The target was NDP-sugar synthase from Vulcanisaeta.

Target sequence: MCKYRLTTISYNTAPSLLRPNVTIGSNTEIGPNVIIHRNTKIGSTAKIVNSLIFEGSSLCDGVYVSGSIIGSNTYIGKWTRVEDGSVIGDGVYIKDSVFIAKNTKIGPYREIMESIYKEGEIIL

Starting minibinder sequence: QQNIDVEKLSKPGKRLYNFLINLRKKMVKKAKEKVSKKKRKKVIQAIDNIIDELLDLVDKVTEQTANFLKEKSKKYLEVIVLAGQ

Predicted starting complex, target first:
């Protein structure tokens, strides 16, 4: 489990929409085109662009998410990268320092303990 | 279910609302056709939950945000139905 620091200022680029009770760590960049649903927590020094993140998810320090959809109640470990076009289902666990290649689709309740380097993989 | 006054929505809000209502119908129909009877109820509940969350945004969108949500919502629900098969 990653730990969240006390709330500090993050950098948001329009258009972006943050729903209630979202917490974002220091030096995290949000936007453009980011929607984060309620109760989601994002750590420090992360970068989220062109992405939709559903409710109650935890994205740890240093996470990079681009062009992707993150399901509800999903955990993404520190320094993990989710590349363009990926869809991560509900209740997914992704370990620290994992690379998820472009256009990867991960079904709900999966645990991803290793990087997925081949683009377009489907794990259901 | 939310009480949404569609007549008070902005143009992009109205378009997103109508899109989401139609998307729900389409994806529920697909789930009934392609997901086994055993799993179908859970998949339809997931579709309904996601559409309800997105409907909460219709009074808050610009044209750009509405278009973004149309694209992403369709892509996500397609994966939900696929995963239920």
């Amino acid at each position: 489990m990653c730990k969240y620091r006390l709330t500090t200022i993050s950098y948001n680029t329009a258009p972006s929409l943050l729903r209630p009770n979202v917490t974002i760590g220091s030096n995290t960049e949000i936007g453009p085109n980011v929607i984060i649903h309620r109760n989601t927590k994002i750590g420090s020094t992360a970068k989220i662009v062109n992405s939709l993140i559903f409710e109650g998810s935890s994205l740890c320090d240093g996470v990079y998410v681009s062009g992707s959809i993150i399901g509800s109640n999903t955990y993404i470990g520190k320094w993990t990268r989710v590349e363009d076009g990926s869809v991560i289902g509900d209740g997914v666990y992704i370990k620290d320092s994992v690379f998820i290649a472009k256009n990867t689709k991960i079904g709900p309740y999966r645990e991803i303990m290793e990087s997925i380097y081949k683009e377009g993989e489907i794990i259901l | 279910q939310q009480n949404i006054d569609v007549e008070k929505l902005s143009k992009p809000g109205k378009r997103l609302y109508n899109f989401l209502i139609n998307l729900r119908k389409k994806m529920v129909k697909k789930a009934k056709e392609k997901v086994s009877k055993k799993k179908r109820k859970k998949v339809i509940q997931a579709i309904d939950n996601i559409i309800d969350e997105l409907l909460d945004l219709v009074d808050k969108v610009t044209e750009q945000t509405a278009n973004f949500l149309k694209e992403k919502s369709k892509k996500y629900l397609e994966v939900i139905v696929l995963a239920g098969q």

All structures and binding outcomes described here were computed, not measured.

## Variant 1: E53I+Y76K

With E53I+Y76K, the binder's predicted hold on the target was far looser than that of the starting design. Binder Y76, in helix 3, had packed against target F54, I69, G71 and V87 and hydrogen bonded to D90. Binder E53, in helix 2, had sat near the like charge of target E55. The variant could not be placed reliably on the target. Losing the aromatic ring was a plausible cause, but the two effects could not be separated, and neither mutation was kept.

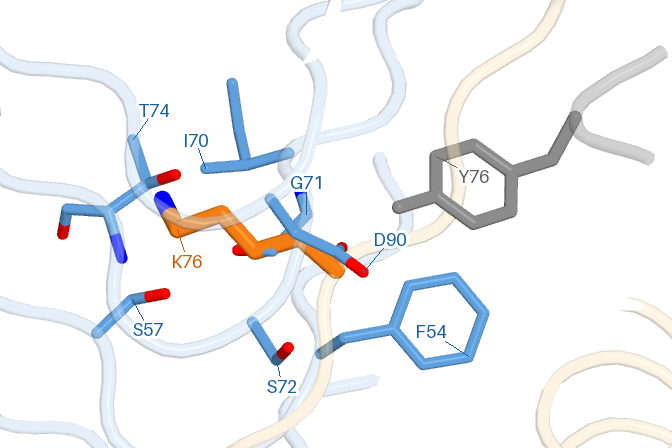
Y76K, with the variant laid onto the earlier design's pose, showing the old side chain in gray, the new one in orange and target residues, including F54, G71 and D90, in blue. Here and below, any dashes link polar atoms that lie close in one sampled model; the description keeps to bonds found in a majority of the models.

## Variant 2: E53D+K75I

What E53D+K75I produced was weaker predicted binding. Aspartate shortened binder residue 53 but retained its negative charge, and so probably did not relieve repulsion from target E55. In helix 3, binder K75 had lain against target I69 and V87 and hydrogen bonded to the backbone of G85, a bond that an isoleucine side chain cannot make. With no dependable model of the complex, the loss could not be assigned to either mutation. Both were dropped.

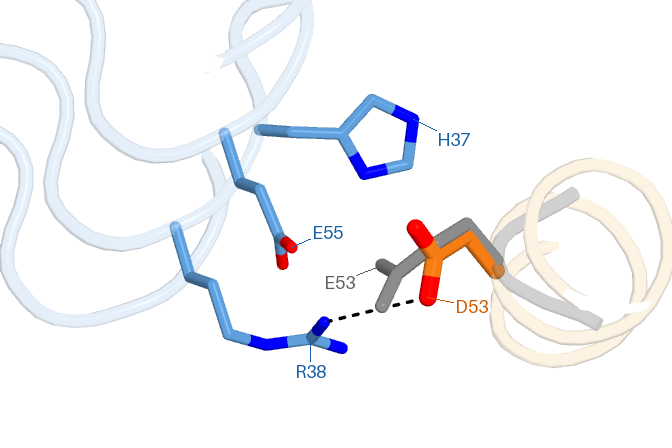
E53D, with target H37, R38 and E55.

## Variant 3: D56Q+K72W

As a result of D56Q+K72W, much predicted affinity was lost. Binder D56, in helix 2, had formed salt bridges with target R19 and R38, which neutral glutamine cannot replace. Binder K72, in helix 3, had rested on target I69 and hydrogen bonded to the backbone of G67, where a bulky, rigid tryptophan may have fitted poorly. The binding geometry became uncertain, either mutation could have been responsible, and the pair was discarded.

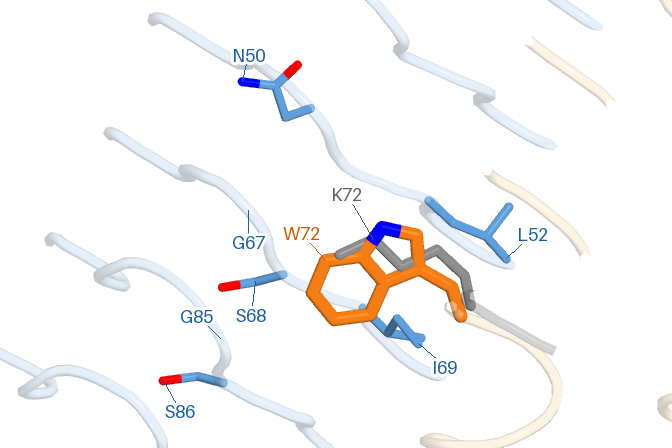
K72W, with target residues including L52, G67 and I69.

## Variant 4: L54H+Y76A

When L54H+Y76A was applied, predicted binding went down sharply. Binder L54, in helix 2, and binder Y76 had both packed on target F54. Histidine made the first position more polar, while alanine removed the ring and hydroxyl from the second. No convincing complex emerged. Poorer coverage of target F54 was a reasonable inference, although the share of each mutation was unknown. The starting design remained the best design so far.

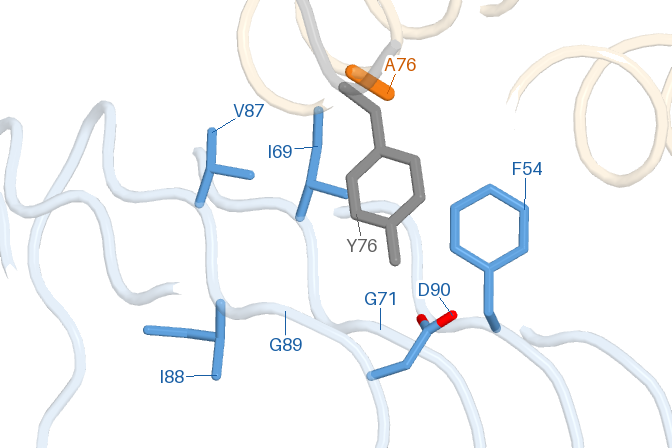
Y76A, with target residues including F54, I69, V87 and D90.

## Variant 5: Y76N

The predicted outcome of Y76N for engagement of the target was a large loss. Here the binder's tyrosine was changed alone, and that sufficed to leave the binder without a well-defined position. Asparagine can hydrogen bond, but it was probably too short and polar to cover target F54, I69, G71 and V87 while also reaching D90. Tyrosine was retained.

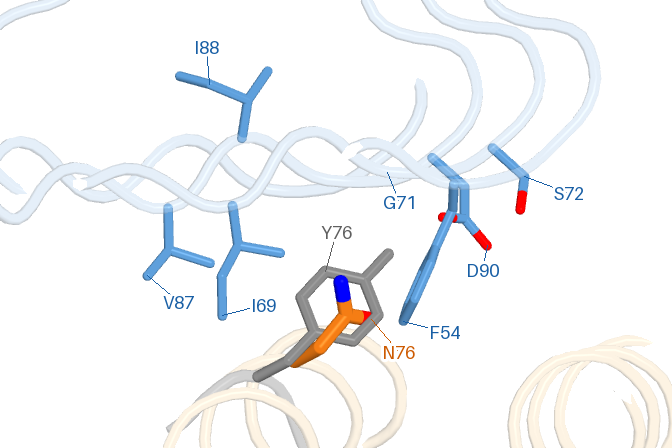
Y76N, with target residues including F54, I69, G71 and D90.

## Variant 6: K75E

K75E was notable because it left predicted binding about where it was. Glutamate at this binder position still packed on target I69 and V87, although the hydrogen bond to the G85 backbone disappeared, as did the contact between binder L57 and target H37. Tolerance of a charge reversal suggested that the aliphatic part of the side chain mattered more than its tip. The mutation was not carried forward.

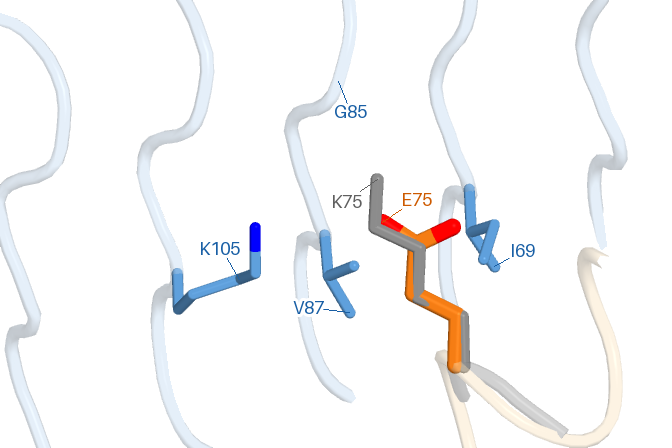
K75E, with target I69, G85, V87 and K105.

## Variant 7: D56E

With D56E, the binder's predicted hold on the target was looser. The longer acid preserved the salt bridges to target R19 and R38, so the local contacts did not explain the decline. Elsewhere, binder K75 lost its packing on target I69 and V87 and its hydrogen bond to the G85 backbone. The extra methylene may have shifted how the binder sat, at a cost to helix 3. Aspartate was retained.

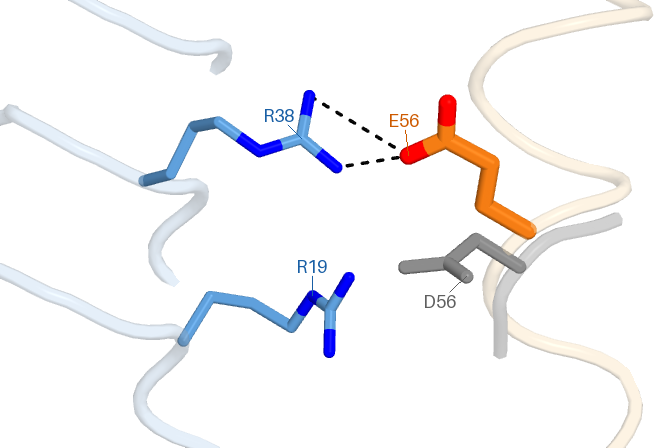
D56E, with target R19 and R38.

## Variant 8: Y76Q

What Y76Q produced was weaker predicted binding, although the decline was smaller than with Y76N. No trustworthy bound arrangement was obtained. Glutamine reaches further than asparagine, but it lacks the broad, flat face that binder Y76 had presented to target F54, I69, G71 and V87. A polar group alone seemed insufficient here, and the starting design was still the best design so far.

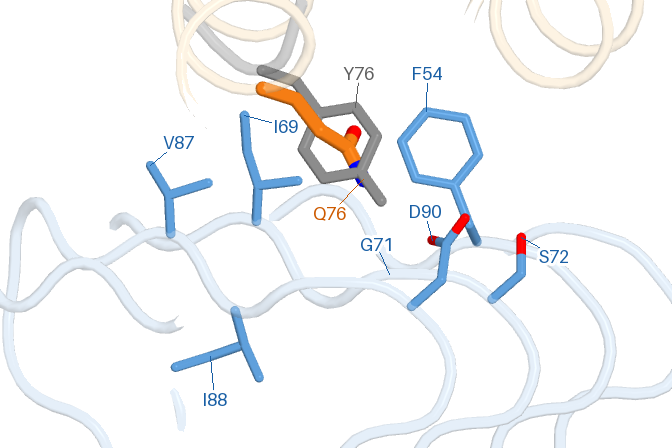
Y76Q, with target residues including F54, I69, V87 and D90.

## Variant 9: E53L

As a result of E53L, much predicted affinity was gained. Binder E53 had placed a negative charge beside target E55. Leucine instead packed against target H37, F54 and E55, and the residue formed a backbone hydrogen bond with H37. Binder D56 also came to rest on target H37, and binder K60 on target L17. Removing the repulsion probably allowed helix 2 to settle more fully against the target. This variant became the best design so far.

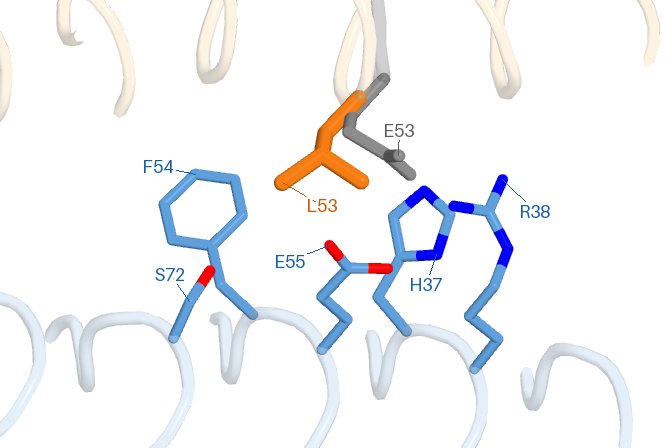
E53L, with target residues including H37, F54 and E55.

## Variant 10: L57Q

When L57Q was applied to the E53L design, predicted binding went down steeply. Binder L57, in helix 2, had packed on target R19 and H37, and with glutamine the complex could no longer be modelled with confidence. Although both target residues are polar, the arginine stem and histidine ring offer surfaces that suit a hydrophobic partner. Glutamine probably covered them less well, and leucine was retained.

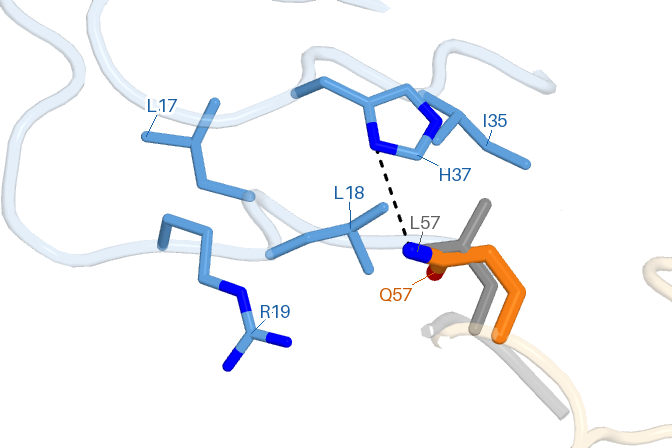
L57Q, with target residues including L17, R19 and H37.

## Variant 11: A83K

The predicted outcome of A83K for engagement of the target was a large loss. Binder A83, near the end of helix 3, had only grazed target G107, P108 and L124, yet lysine left the binder's placement unresolved. A long, charged side chain may have been difficult to accommodate against this largely nonpolar patch. Light contact evidently did not mean that the position was free to vary, and the mutation was dropped.

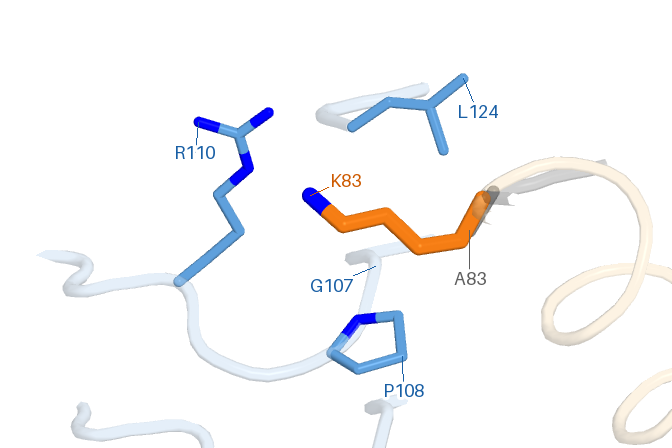
A83K, with target G107, P108, R110 and L124.

## Variant 12: L57A+L69M

L57A+L69M was notable because it greatly impaired predicted binding. Alanine removed most of the binder side chain that had covered target R19 and H37. In helix 3, methionine replaced a branched leucine that had packed on target I35 and L52. The variant yielded no reliable complex. The result agreed with the sensitivity seen for L57Q, but L69M was not tested alone and may also have contributed. Neither mutation was kept.

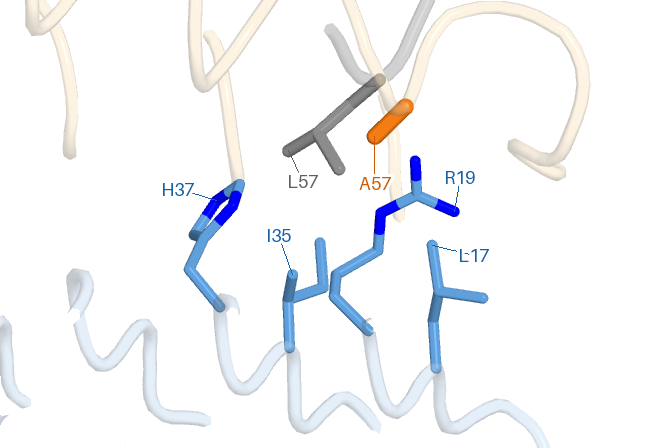
L57A, with target L17, R19, I35 and H37.

## Variant 13: Y76L

With Y76L, the binder's predicted hold on the target was far looser. In the best design so far, binder Y76 packed on target F54, I69, G71, V87 and G89 and hydrogen bonded to D90, including its backbone. Leucine preserved hydrophobicity but gave no credible binding geometry. Taken with the asparagine and glutamine results, this suggested that the site favored tyrosine's combination of a flat ring and a distant hydroxyl. Tyrosine again stayed.

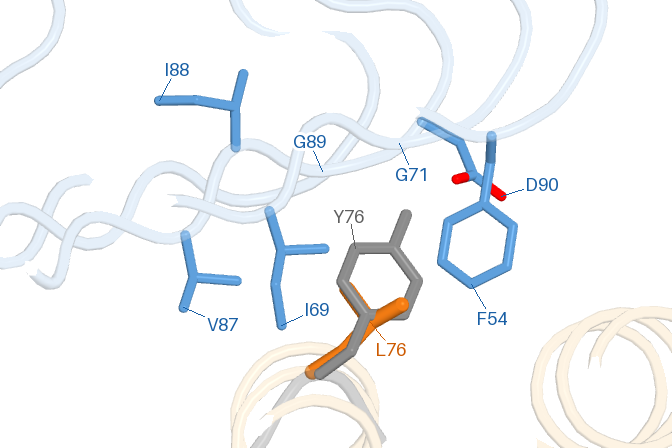
Y76L, with target residues including F54, V87, G89 and D90.

## Variant 14: A83S

What A83S produced was weaker predicted binding, a milder loss than with A83K. Serine at this binder position still brushed target P108 and L124 but no longer G107, a difference too small to explain the result clearly. Both replacements were more polar than alanine, and serine is also less favorable in a helix, so a small, nonpolar helix former may have suited the position best. Alanine was retained.

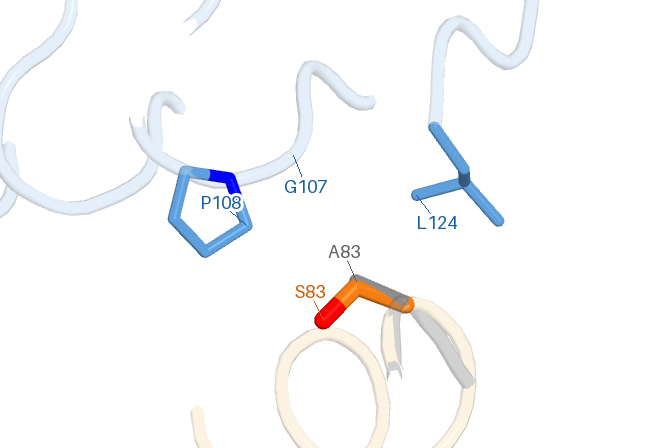
A83S, with target G107, P108 and L124.

## Variant 15: K60E

As a result of K60E, predicted affinity was gained. Binder K60, in the loop between helices 2 and 3, had packed on target L17 and R19 while holding a positive charge near that arginine. Glutamate kept the packing and formed a salt bridge with R19. Binder D56 exchanged its own salt bridge with R19 for a backbone hydrogen bond, and binder K72 lost its hydrogen bond to the backbone of target G67. Turning repulsion into attraction apparently outweighed these losses, and E53L+K60E became the best design so far.

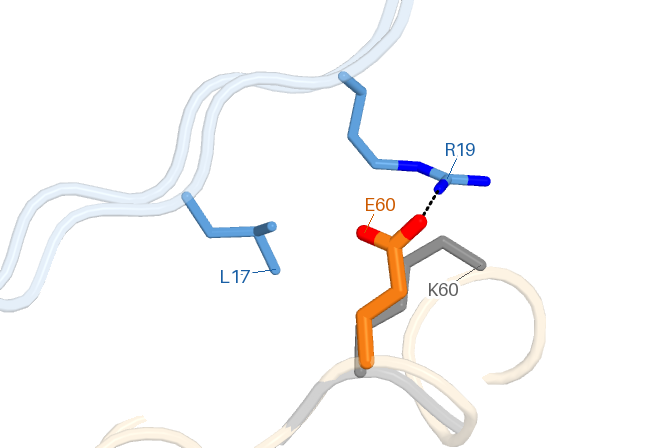
K60E, with target L17 and R19.

## Variant 16: L53Q+T65Q

When L53Q+T65Q was applied, predicted binding went up. Binder Q53 preserved leucine's packing on target H37, F54 and E55 and the backbone hydrogen bond with H37. It added hydrogen bonds to target S72 and the E55 backbone, showing how a neutral amide could use polar groups beside an acidic residue. In helix 3, binder T65 had made only marginal contact with target P15 and I35, whereas the longer Q65 packed on I35. Either mutation could have supplied the gain, and both were carried forward in the new best design so far.

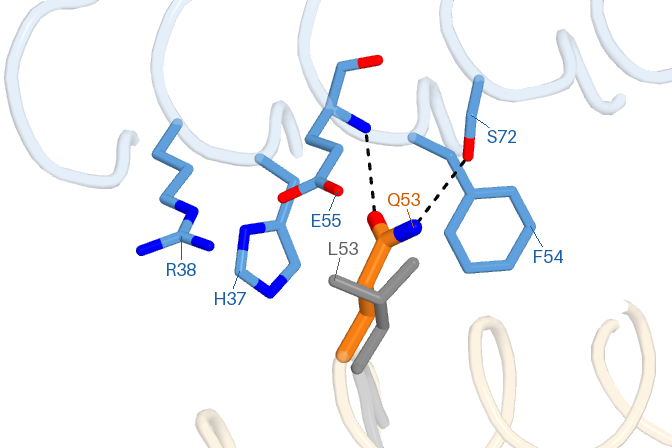
L53Q, with target residues including H37, F54, E55 and S72.

## Variant 17: A46V

The predicted outcome of A46V for engagement of the target was essentially no change. Binder A46, in helix 2, had made no consistent contact with the target, and valine only just reached target D90. Binder I80 gained packing on target P108, without a clear benefit. Position 46 appeared to be peripheral, and the mutation was not kept.

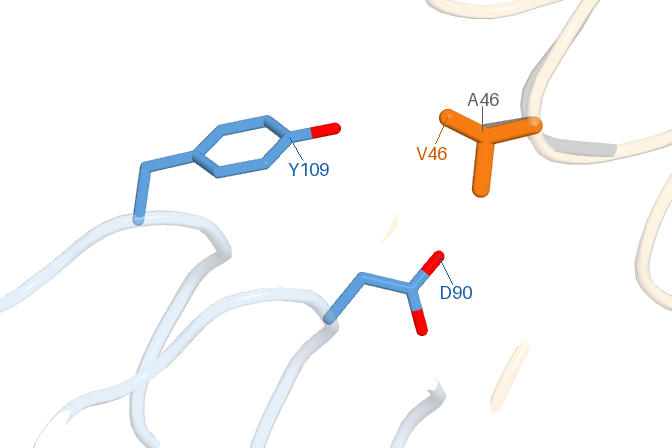
A46V, with target D90 and Y109.

## Final design and target preferences

The best design overall was variant 16, which differed from the start by E53Q+K60E+T65Q. Its predicted binding was far better than that of the starting design, and its interface was modelled with confidence.

Final sequence: QQNIDVEKLSKPGKRLYNFLINLRKKMVKKAKEKVSKKKRKKVIQAIDNIIDQLLDLVDEVTEQQANFLKEKSKKYLEVIVLAGQ

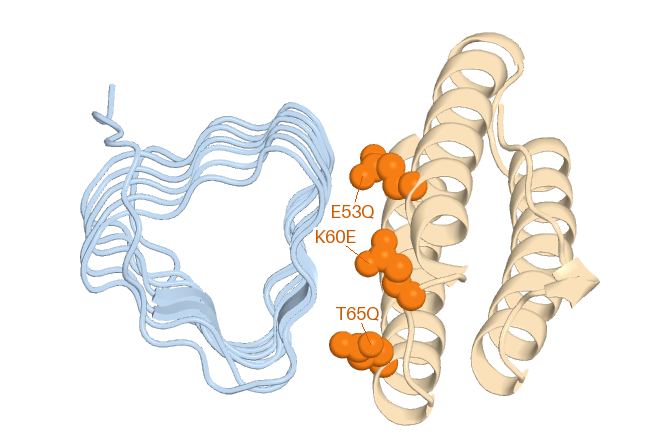
The whole final complex, with the target in pale blue, the binder in pale orange and the side chains that differ from the start as orange spheres.

The predictions favored a hydrophobic contact surface on binder helices 2 and 3, anchored by Y76 and L57. Position 76 called for tyrosine, with its ring on the target patch around F54, I69 and V87 and its hydroxyl toward D90. Position 57 called for leucine against target R19 and H37. Binder I50 and L54 also covered target F54, binder F68 and L69 covered target I35 and L52, and binder V79 and L82 met target V87 and L124, respectively, although none of these was tested alone.

Around this surface, the predictions favored side chains matched to the target's charges: uncharged leucine or glutamine at binder position 53 beside target E55, and glutamate at 60 beside target R19. Aspartate was preferred to glutamate at 56, and alanine to serine or lysine at 83. Glutamine at 65 packed on target I35, but its benefit was not isolated, while positions 46 and 75 tolerated valine and glutamate, respectively. The predictions argued against like charges facing target E55 or R19, polar replacements for binder L57 or A83, and giving up the tyrosine at 76.